# Tuning a minibinder against a DUF3846 protein

The target is a DUF3846 domain-containing protein from Actinomycetes, possibly represented here by a single domain.

Target sequence: MKVIKLSTDGTVEQLTIDDEHKLTGLQQLVGGDVQSIALTEKVDLVMHEEAKFIRGHKANPVAGRLLRHFDIPLLPGDYIAGDTVLVGVDGPDWISVPDSTAGTIEFLGFQITQKDDA

Starting binder, a 91-residue minibinder: RIFLRRIASRVRTAKFKIEDAPSDADARDILRKFYERLPVLVETEPDASEELKEAIQTKVLDKIQELLERQEGSSSSASEELKEIFDALEQ

Backbone model:
Amino acid sequence: MKVIKLSTDGTVEQLTIDDEHKLTGLQQLVGGDVQSIALTEKVDLVMHEEAKFIRGHKANPVAGRLLRHFDIPLLPGDYIAGDTVLVGVDGPDWISVPDSTAGTIEFLGFQITQKDDA
Amino acid sequence: RIFLRRIASRVRTAKFKIEDAPSDADARDILRKFYERLPVLVETEPDASEELKEAIQTKVLDKIQELLERQEGSSSSASEELKEIFDALEQ
Repeated sequence: MKVIKLSTDGTVEQLTIDDEHKLTGLQQLVGGDVQSIALTEKVDLVMHEEAKFIRGHKANPVAGRLLRHFDIPLLPGDYIAGDTVLVGVDGPDWISVPDSTAGTIEFLGFQITQKDDA
Repeated sequence: RIFLRRIASRVRTAKFKIEDAPSDADARDILRKFYERLPVLVETEPDASEELKEAIQTKVLDKIQELLERQEGSSSSASEELKEIFDALEQ
């Protein structure tokens, strides 16, 4: 399953996780238990469930930019914190992130690094 | 419309956590946390109509409460119920 990791240092990595252990793969990438929000009808943003309570946490500038691009509202003073992952959605399931997602990220001015395996 | 996608995202995540749970007790704890957190999202949504709030209550929250009260819920049974709830949200 192809996903895109957005790190707090601004790096963007496209990588693959195991389709048979989707949740475990996402948990490893974000560094703990996960929560998600919908960015579009086809894409979820997955993040640490308690990212703001982690010592040394940082805002995620790429994720924040994507939320602004898609007009996703947050509560006043709220922000996306920690490393996050973009995944595709198909009804109740997580699937490979759509190819158009990488295009949107590049359009916004970020460069995507390919990672051959997770 | 954005609100429904936010609910669907939360249901999707809960479903995967329940499916991956190492025991029925862990699955039940995940379901309970989801039941406790979802009403906050619903009540803080300023654009949700009373009809939409009632629909989420009956389609999602009431069904989850029923699962929690049964005590017999396996992780697979809870996962199947969440899939049905999810499909109702996506209509």

The target's site includes a strand running from Val34 through Ala38, the acidic residues Glu41, Asp44 and Glu49, helical Lys22 and Leu23, and a strand-loop-strand segment from Val89 to Trp94. The binder meets it mainly with helix 1, supported by helices 2 and 4.

All structures and outcomes here are computed predictions about the interface, not measurements. Each trial mutates the reference, meaning the best binder so far, and is compared with it.

## Trial 1

Do Ser9→Gln and Asp87→Ile impair binding? Yes, predicted binding is severely impaired, and both are dropped.

Binder Ser9, in helix 1, hydrogen-bonds to target Ser36 and fits against Ile37 and Ala38. Binder Asp87, in helix 4, has no consistent partner. The variant cannot be placed reliably on the target. Glutamine may be too long to fit against the strand, though neither mutation is tested alone.

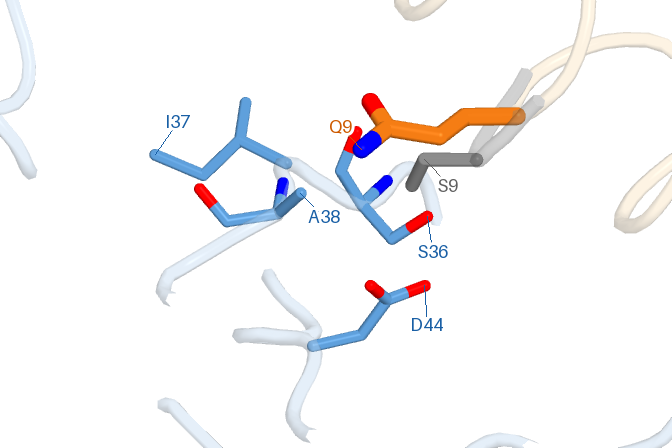
Ser9→Gln, with the old side chain gray, the new one orange, and target Ser36, Ile37, Ala38 and Asp44 blue. These views use one predicted model apiece and draw its polar contacts as dashes; some don't hold up in repeat predictions, and the text doesn't count them.

## Trial 2

How does Lys83→Arg rate as a modification? Most likely neutral for predicted binding, so the reference stands.

In helix 4, lysine makes no lasting contact, whereas arginine reaches target Pro92 and forms a salt bridge with Asp93. Binder Arg12 also comes to touch that aspartate. New contacts do not guarantee a gain.

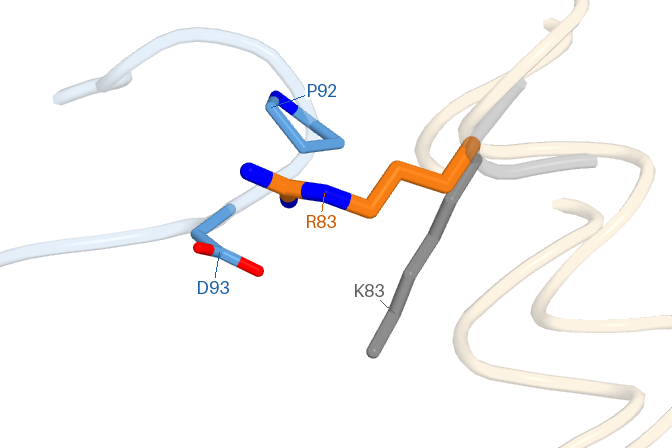
Lys83→Arg beside target Pro92 and Asp93.

## Trial 3

What is the consequence of Ser9→Phe with Arg37→Tyr? Greatly reduced binding is predicted, and neither is kept.

No dependable bound arrangement emerges. Phenylalanine probably crowds the target strand, while tyrosine lacks the charge that pairs binder Arg37, in helix 2, with target Glu49. Either could be responsible.

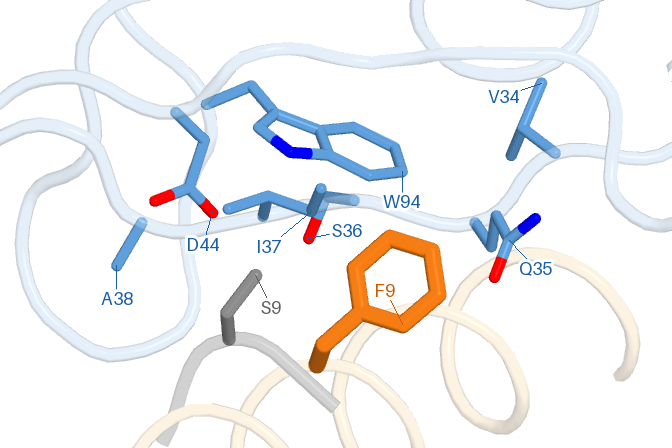
Ser9→Phe with target Val34 through Ala38, Asp44 and Trp94.

## Trial 4

Would ordering Arg12→Thr, Phe16→Leu and Phe86→Asp give a better binder? No, a far worse one is predicted, and the reference stays.

Binder Arg12 forms a salt bridge with target Asp44, hydrogen-bonds to the Gly91 backbone, and lies against Val89, Pro92 and Trp94. Binder Phe16 covers target Lys22, Asp93 and Trp94, while binder Phe86 rests on target Gly91 and Pro92. The variant has no convincing placement, plausibly because it gives up both a charge pair and much nonpolar surface.

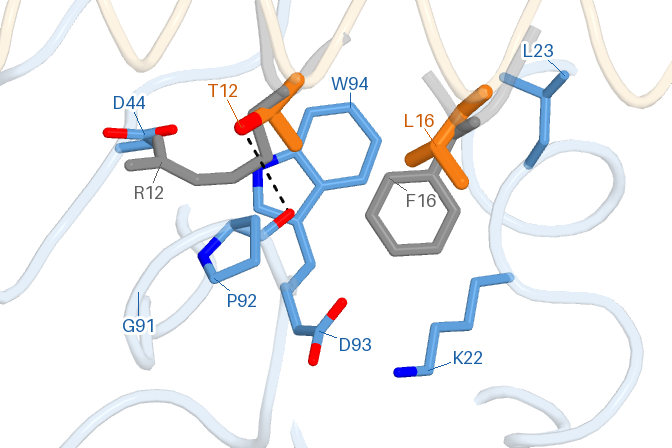
Arg12→Thr and Phe16→Leu near target Lys22, Asp44, Pro92 and Trp94.

## Trial 5

If Arg12→Gln were the only difference from the reference, would binding remain the same? No, it is predicted to fall sharply, so arginine stays.

This mutation alone leaves the binder without a reliable docking position. Glutamine can hydrogen-bond but is shorter and neutral, which suggests that arginine's reach and its charge pairing with target Asp44 matter.

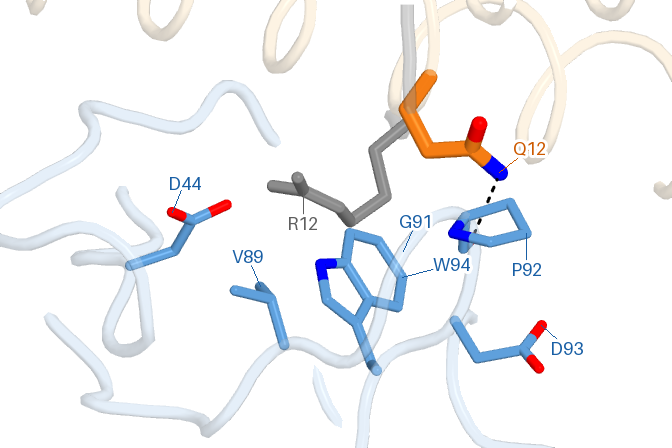
Arg12→Gln among target Asp44, Val89, Gly91, Pro92 and Trp94.

## Trial 6

Does the variant with Ser9→Pro, Lys15→Glu and Phe86→Asn hold the target more tightly? Seemingly not; its modelled grip loosens drastically, and it is discarded.

No trustworthy complex is available to separate the causes. Proline lacks a backbone NH and may distort helix 1. Glutamate reverses the charge of binder Lys15, which donates a hydrogen bond to the target's Pro92 backbone, and asparagine removes the ring lying on that loop.

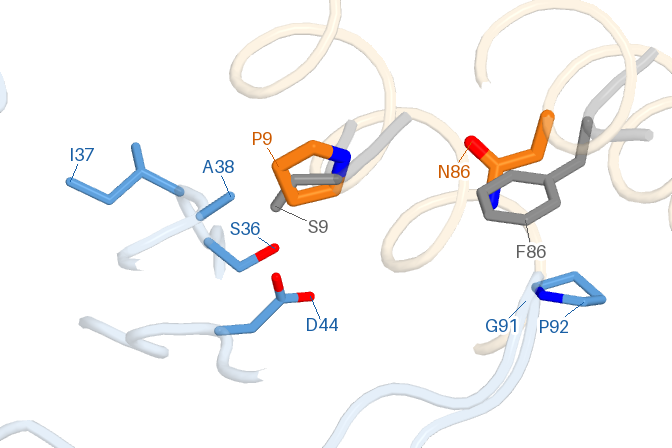
Ser9→Pro and Phe86→Asn with target Ser36, Ala38, Gly91 and Pro92.

## Trial 7

Do Ile2→Val, Lys17→Leu and Arg37→His impair binding? Yes, heavily in the prediction, so the starting design remains the reference.

Binder Ile2 touches target Pro73. Binder Lys17 lies against target Leu23 and Val34, bonds to the latter's backbone and, like binder Arg37, pairs with target Glu49. The variant's placement is uncertain, and removing both positive partners of that glutamate is a plausible cause.

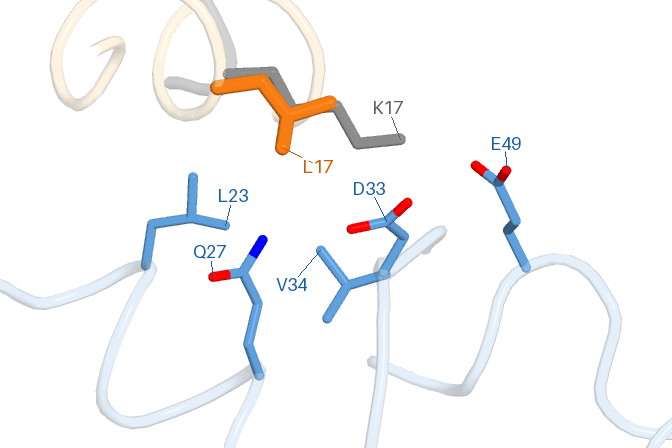
Lys17→Leu near target Leu23, Val34 and Glu49.

## Trial 8

How does Asp20→Asn rate? Most likely beneficial for predicted binding, and it enters the reference.

Both side chains rest on target Leu23, but contacts shift along helix 1. Binder Arg10 gains a hydrogen bond to target Gln35, and binder Thr13 settles against target Val34 and Gln35. Binder Lys15 loses its bond to target Pro92, and binder Phe16 leaves target Asp93. Shedding a negative charge while keeping the shape may suit this acidic target.

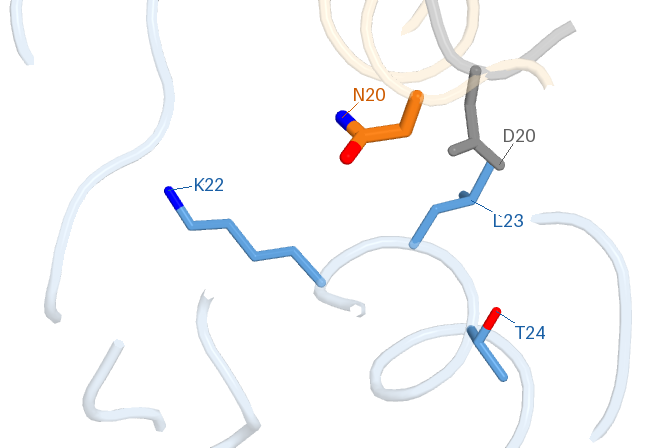
Asp20→Asn beside target Lys22, Leu23 and Thr24.

## Trial 9

What follows from Arg5→Asn, Arg6→Gln and Thr44→Gly? Reduced binding is predicted, and the set is rejected.

Binder position 6 moves its hydrogen bond from the backbone of target Pro73 to that of Ala38. Positions 5 and 44 only graze the target before and after. Binder Arg10 and Arg12 lose contact with target Gln35 and Trp94, respectively. Less positive charge, or glycine loosening helix 2, could contribute.

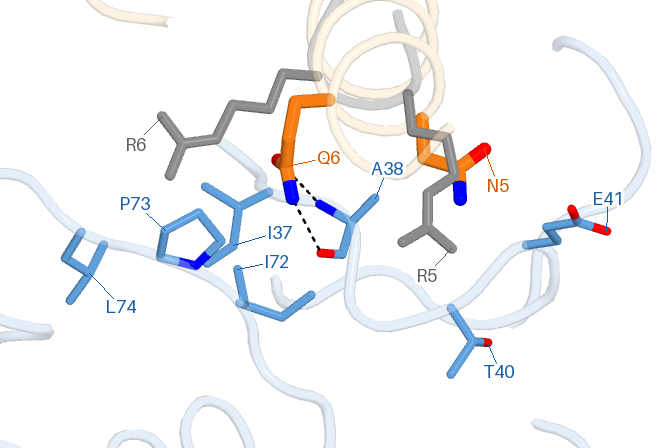
Arg6→Gln and Arg5→Asn near target Ala38, Thr40, Glu41 and Pro73.

## Trial 10

Would ordering Arg6→Gln, Phe16→Tyr and Phe86→Leu give a better binder? Yes, a better one is predicted, and all three carry forward.

Binder Gln6 again bonds to the target's Ala38 backbone. Binder Tyr16 keeps a ring against target Lys22 and Trp94 and adds a hydrogen bond to the latter's backbone, presumably through its hydroxyl. Binder Leu86 retains contact with target Pro92 but not Gly91.

Among other shifts, binder Ser9 gains a bond to target Asp44 and loses one to the Ser36 backbone, while binder Lys15 regains its bond to target Pro92. No single mutation can claim the gain.

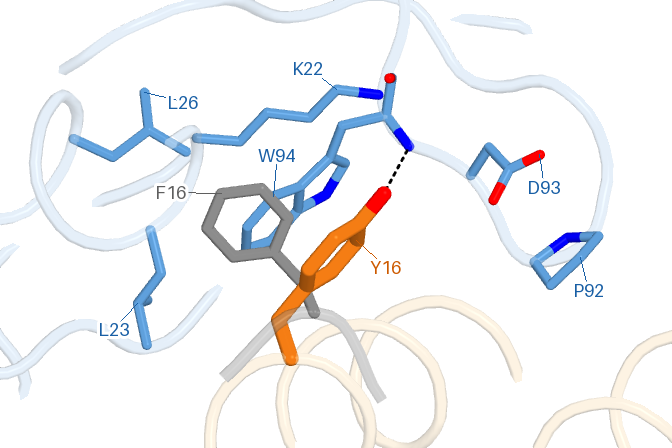
Phe16→Tyr among target Lys22, Leu23, Asp93 and Trp94.

## Trial 11

With Ser9→Ala as the only difference, would binding remain the same? Yes, it is predicted to stay about level, and the reference keeps serine.

Alanine gives up the hydroxyl's bonds to target Ser36 and Asp44, but preserves the backbone bond to Ser36 and the fit against Ile37 and Ala38. Alongside the glutamine, phenylalanine and proline variants, this suggests that being small and compatible with a helix matters more than the hydroxyl.

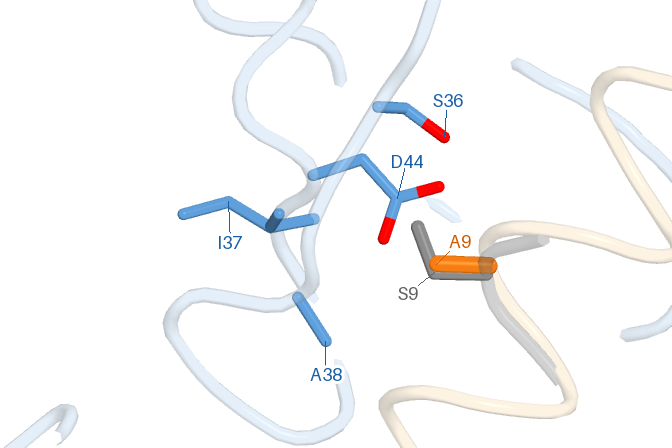
Ser9→Ala with target Ser36, Ile37, Ala38 and Asp44.

## Trial 12

Does the variant with Gln6→Glu and Asn20→Lys hold on more tightly? Seemingly not; its predicted grip loosens, and neither mutation is kept.

Binder position 6 still bonds to target Ala38, and position 20 still touches target Leu23, so the contacts do not explain the loss. One possibility is that glutamate's charge is unwelcome near an acidic surface.

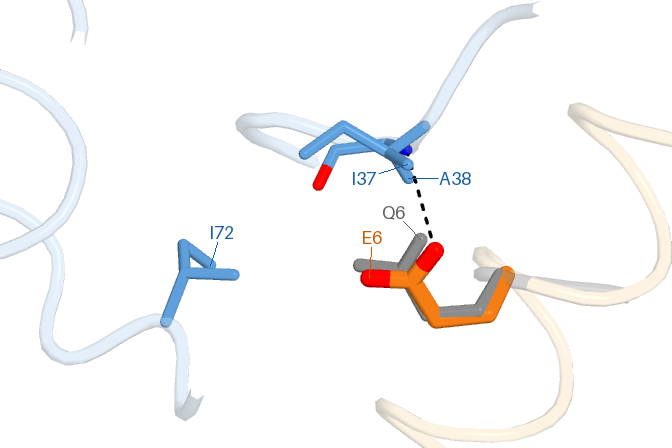
Gln6→Glu beside target Ile37, Ala38 and Ile72.

## Trial 13

Do Arg10→Ile, Arg12→His and Arg37→Gln impair binding? Yes, computed binding suffers greatly, and the arginines stay.

Binder Ile10 loses arginine's bond to the target's Ser36 backbone. Binder His12 still contacts target Val89, Gly91 and Pro92, but misses Asp44 and Trp94. Binder Gln37 gives up the salt bridge to target Glu49. New contacts from binder Ile2 and Arg5 do not compensate, again suggesting that the charge pairs matter.

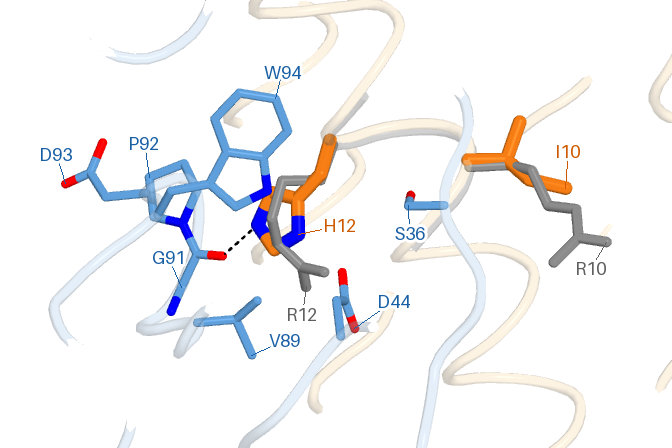
Arg12→His and Arg10→Ile with target Ser36, Asp44, Pro92 and Trp94.

## Trial 14

How do Lys83→Arg and Asp87→Leu rate together? Most likely beneficial for predicted binding, and both join the reference.

Binder Arg83 stays against target Pro92 and adds a salt bridge to Asp93, which binder Tyr16 stops touching. Binder Leu87 sits against that proline, which aspartate only brushes. Since Lys83→Arg is neutral in trial 2, leucine's nonpolar contact may make the difference, but the reference has also changed since then.

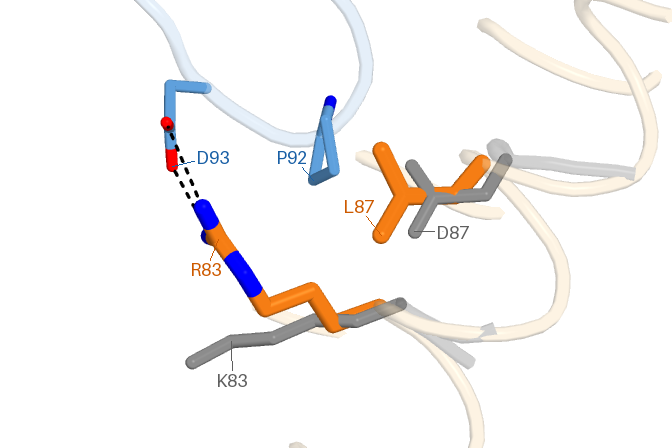
Lys83→Arg and Asp87→Leu beside target Pro92 and Asp93.

## Trial 15

What is the consequence of Arg5→Asn alone? Reduced binding is predicted, and the reference is unchanged.

Both side chains touch target Glu41 from early in helix 1, so the contacts offer no explanation. Arginine may provide a longer-range attraction to the glutamate that neutral asparagine lacks.

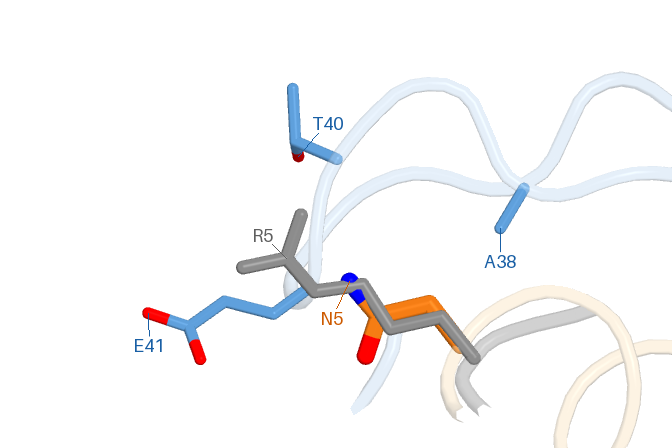
Arg5→Asn near target Ala38, Thr40 and Glu41.

## Trial 16

Would ordering Ile7→Val give a better binder? No, an equivalent one is predicted, so isoleucine stays.

Neither residue at this helix 1 position consistently meets the target, which probably explains why trimming one carbon matters little.

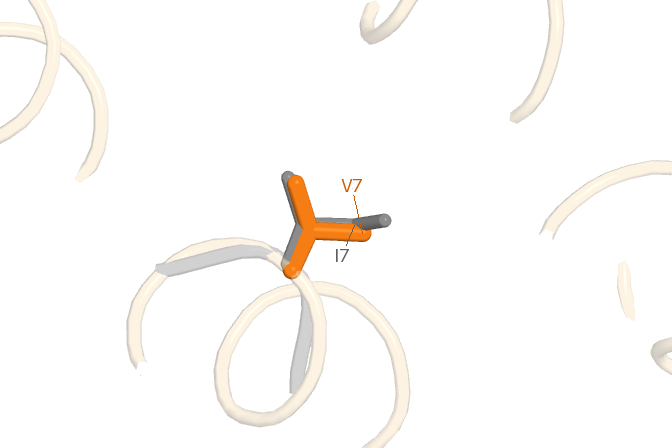
Ile7→Val, with no target residue close enough to draw.

## Trial 17

If Arg5→Asn and Ser9→Ala were the only differences, would binding remain the same? No, it is expected to decrease, and the pair is set aside.

Binder Asn5 still touches target Glu41. Binder Ala9 keeps its packing and its backbone bond to target Ser36, but loses serine's other bonds to Ser36, Ile37 and Asp44. Trials 11 and 15 point to asparagine as the likelier cost.

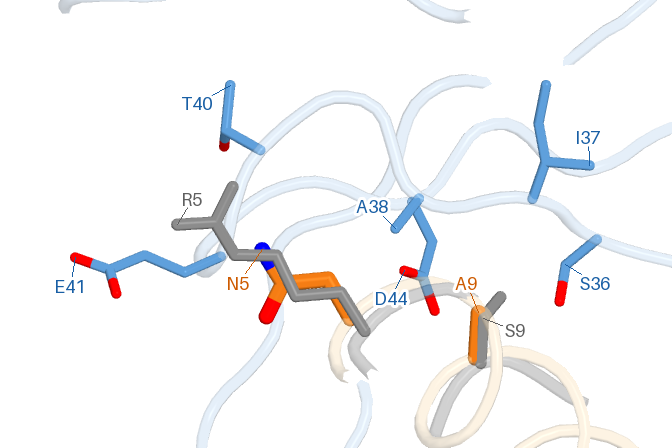
Ser9→Ala and Arg5→Asn with target Ser36, Ala38, Glu41 and Asp44.

## Trial 18

Does the variant with Arg5→Asn, Arg37→Ser and Ser49→Thr hold on more tightly? Seemingly not; its modelled grip weakens, and the reference stands.

Binder Asn5 keeps touching target Glu41, while binder Ser37 loses the salt bridge to target Glu49. The binder's own position 49, in a loop, has no regular partner either way. Because Arg5→Asn is unfavorable alone, the cost of the lost bridge is unclear.

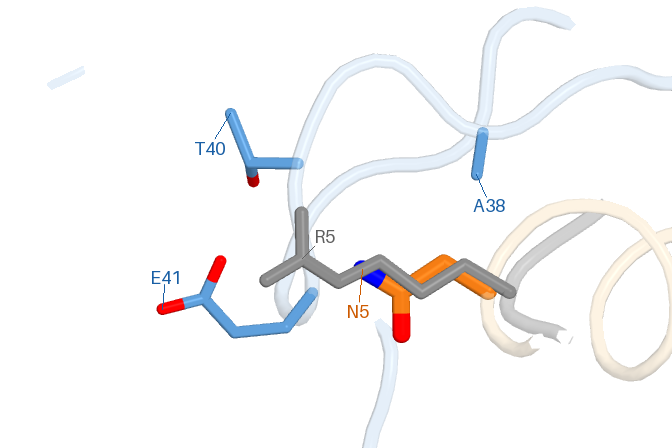
Arg5→Asn beside target Ala38, Thr40 and Glu41.

## Trial 19

Do Arg1→Ser, Arg5→Asn and Ser9→Ala impair binding? No, they improve predicted binding, and all three are adopted.

Binder Asn5 and Ala9 make the same contacts as in trial 17. Only Arg1→Ser separates the two variants, so it accounts for the reversal in this background. Yet neither residue at the binder's N-terminus holds a contact with the target, leaving the mechanism unexplained.

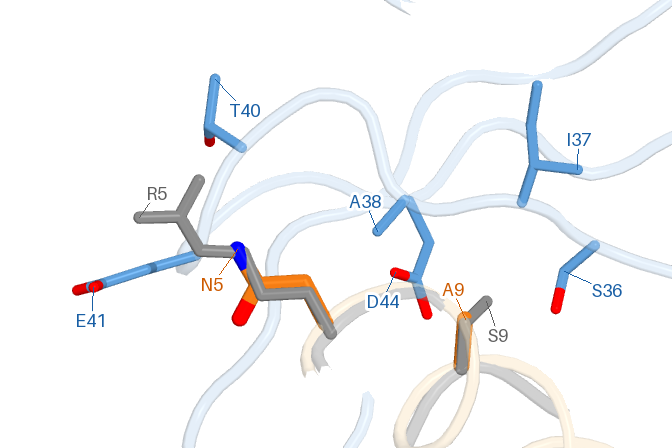
Ser9→Ala and Arg5→Asn near target Ser36, Ile37, Ala38 and Glu41.

## What this target wants from a binder

The design from trial 19 is the best overall, with a confidently modelled interface and far better predicted binding than the start. It carries Arg1→Ser, Arg5→Asn, Arg6→Gln, Ser9→Ala, Phe16→Tyr, Asp20→Asn, Lys83→Arg, Phe86→Leu and Asp87→Leu.

Final sequence: SIFLNQIAARVRTAKYKIENAPSDADARDILRKFYERLPVLVETEPDASEELKEAIQTKVLDKIQELLERQEGSSSSASEELREILLALEQ

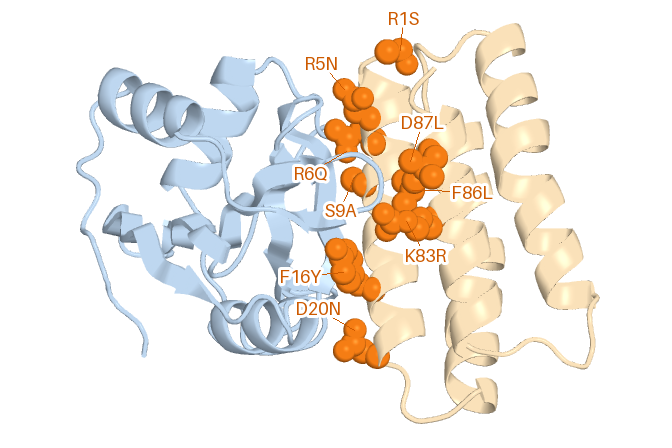
The final complex, with the target pale blue, the binder pale orange, and side chains that differ from the start as orange spheres.

The predictions favor an interface carried by helix 1. Binder Arg12 has the clearest support, pairing with target Asp44 while lying against Val89, Pro92 and Trp94. Binder position 9 suits a small serine or alanine against the target strand, flanked by hydrogen bonds from binder Gln6, Arg10 and Thr13. Binder Lys17 and Arg37 supply positive partners for target Glu49, and neutral asparagine is preferred to aspartate at binder position 20.

With support only from combined mutations, the predictions also favor binder Tyr16 against target Trp94, binder Leu86 and Leu87 around target Pro92, and binder Arg83 beside target Asp93. Binder Asn5 is a cost on its own and appears in an improved design only alongside Ser1 and Ala9.

The predictions argue against replacing binder Arg12 and, less directly, against bulk or proline at position 9, combining Glu6 with Lys20, or stripping away the positive side chains that meet the target's acids.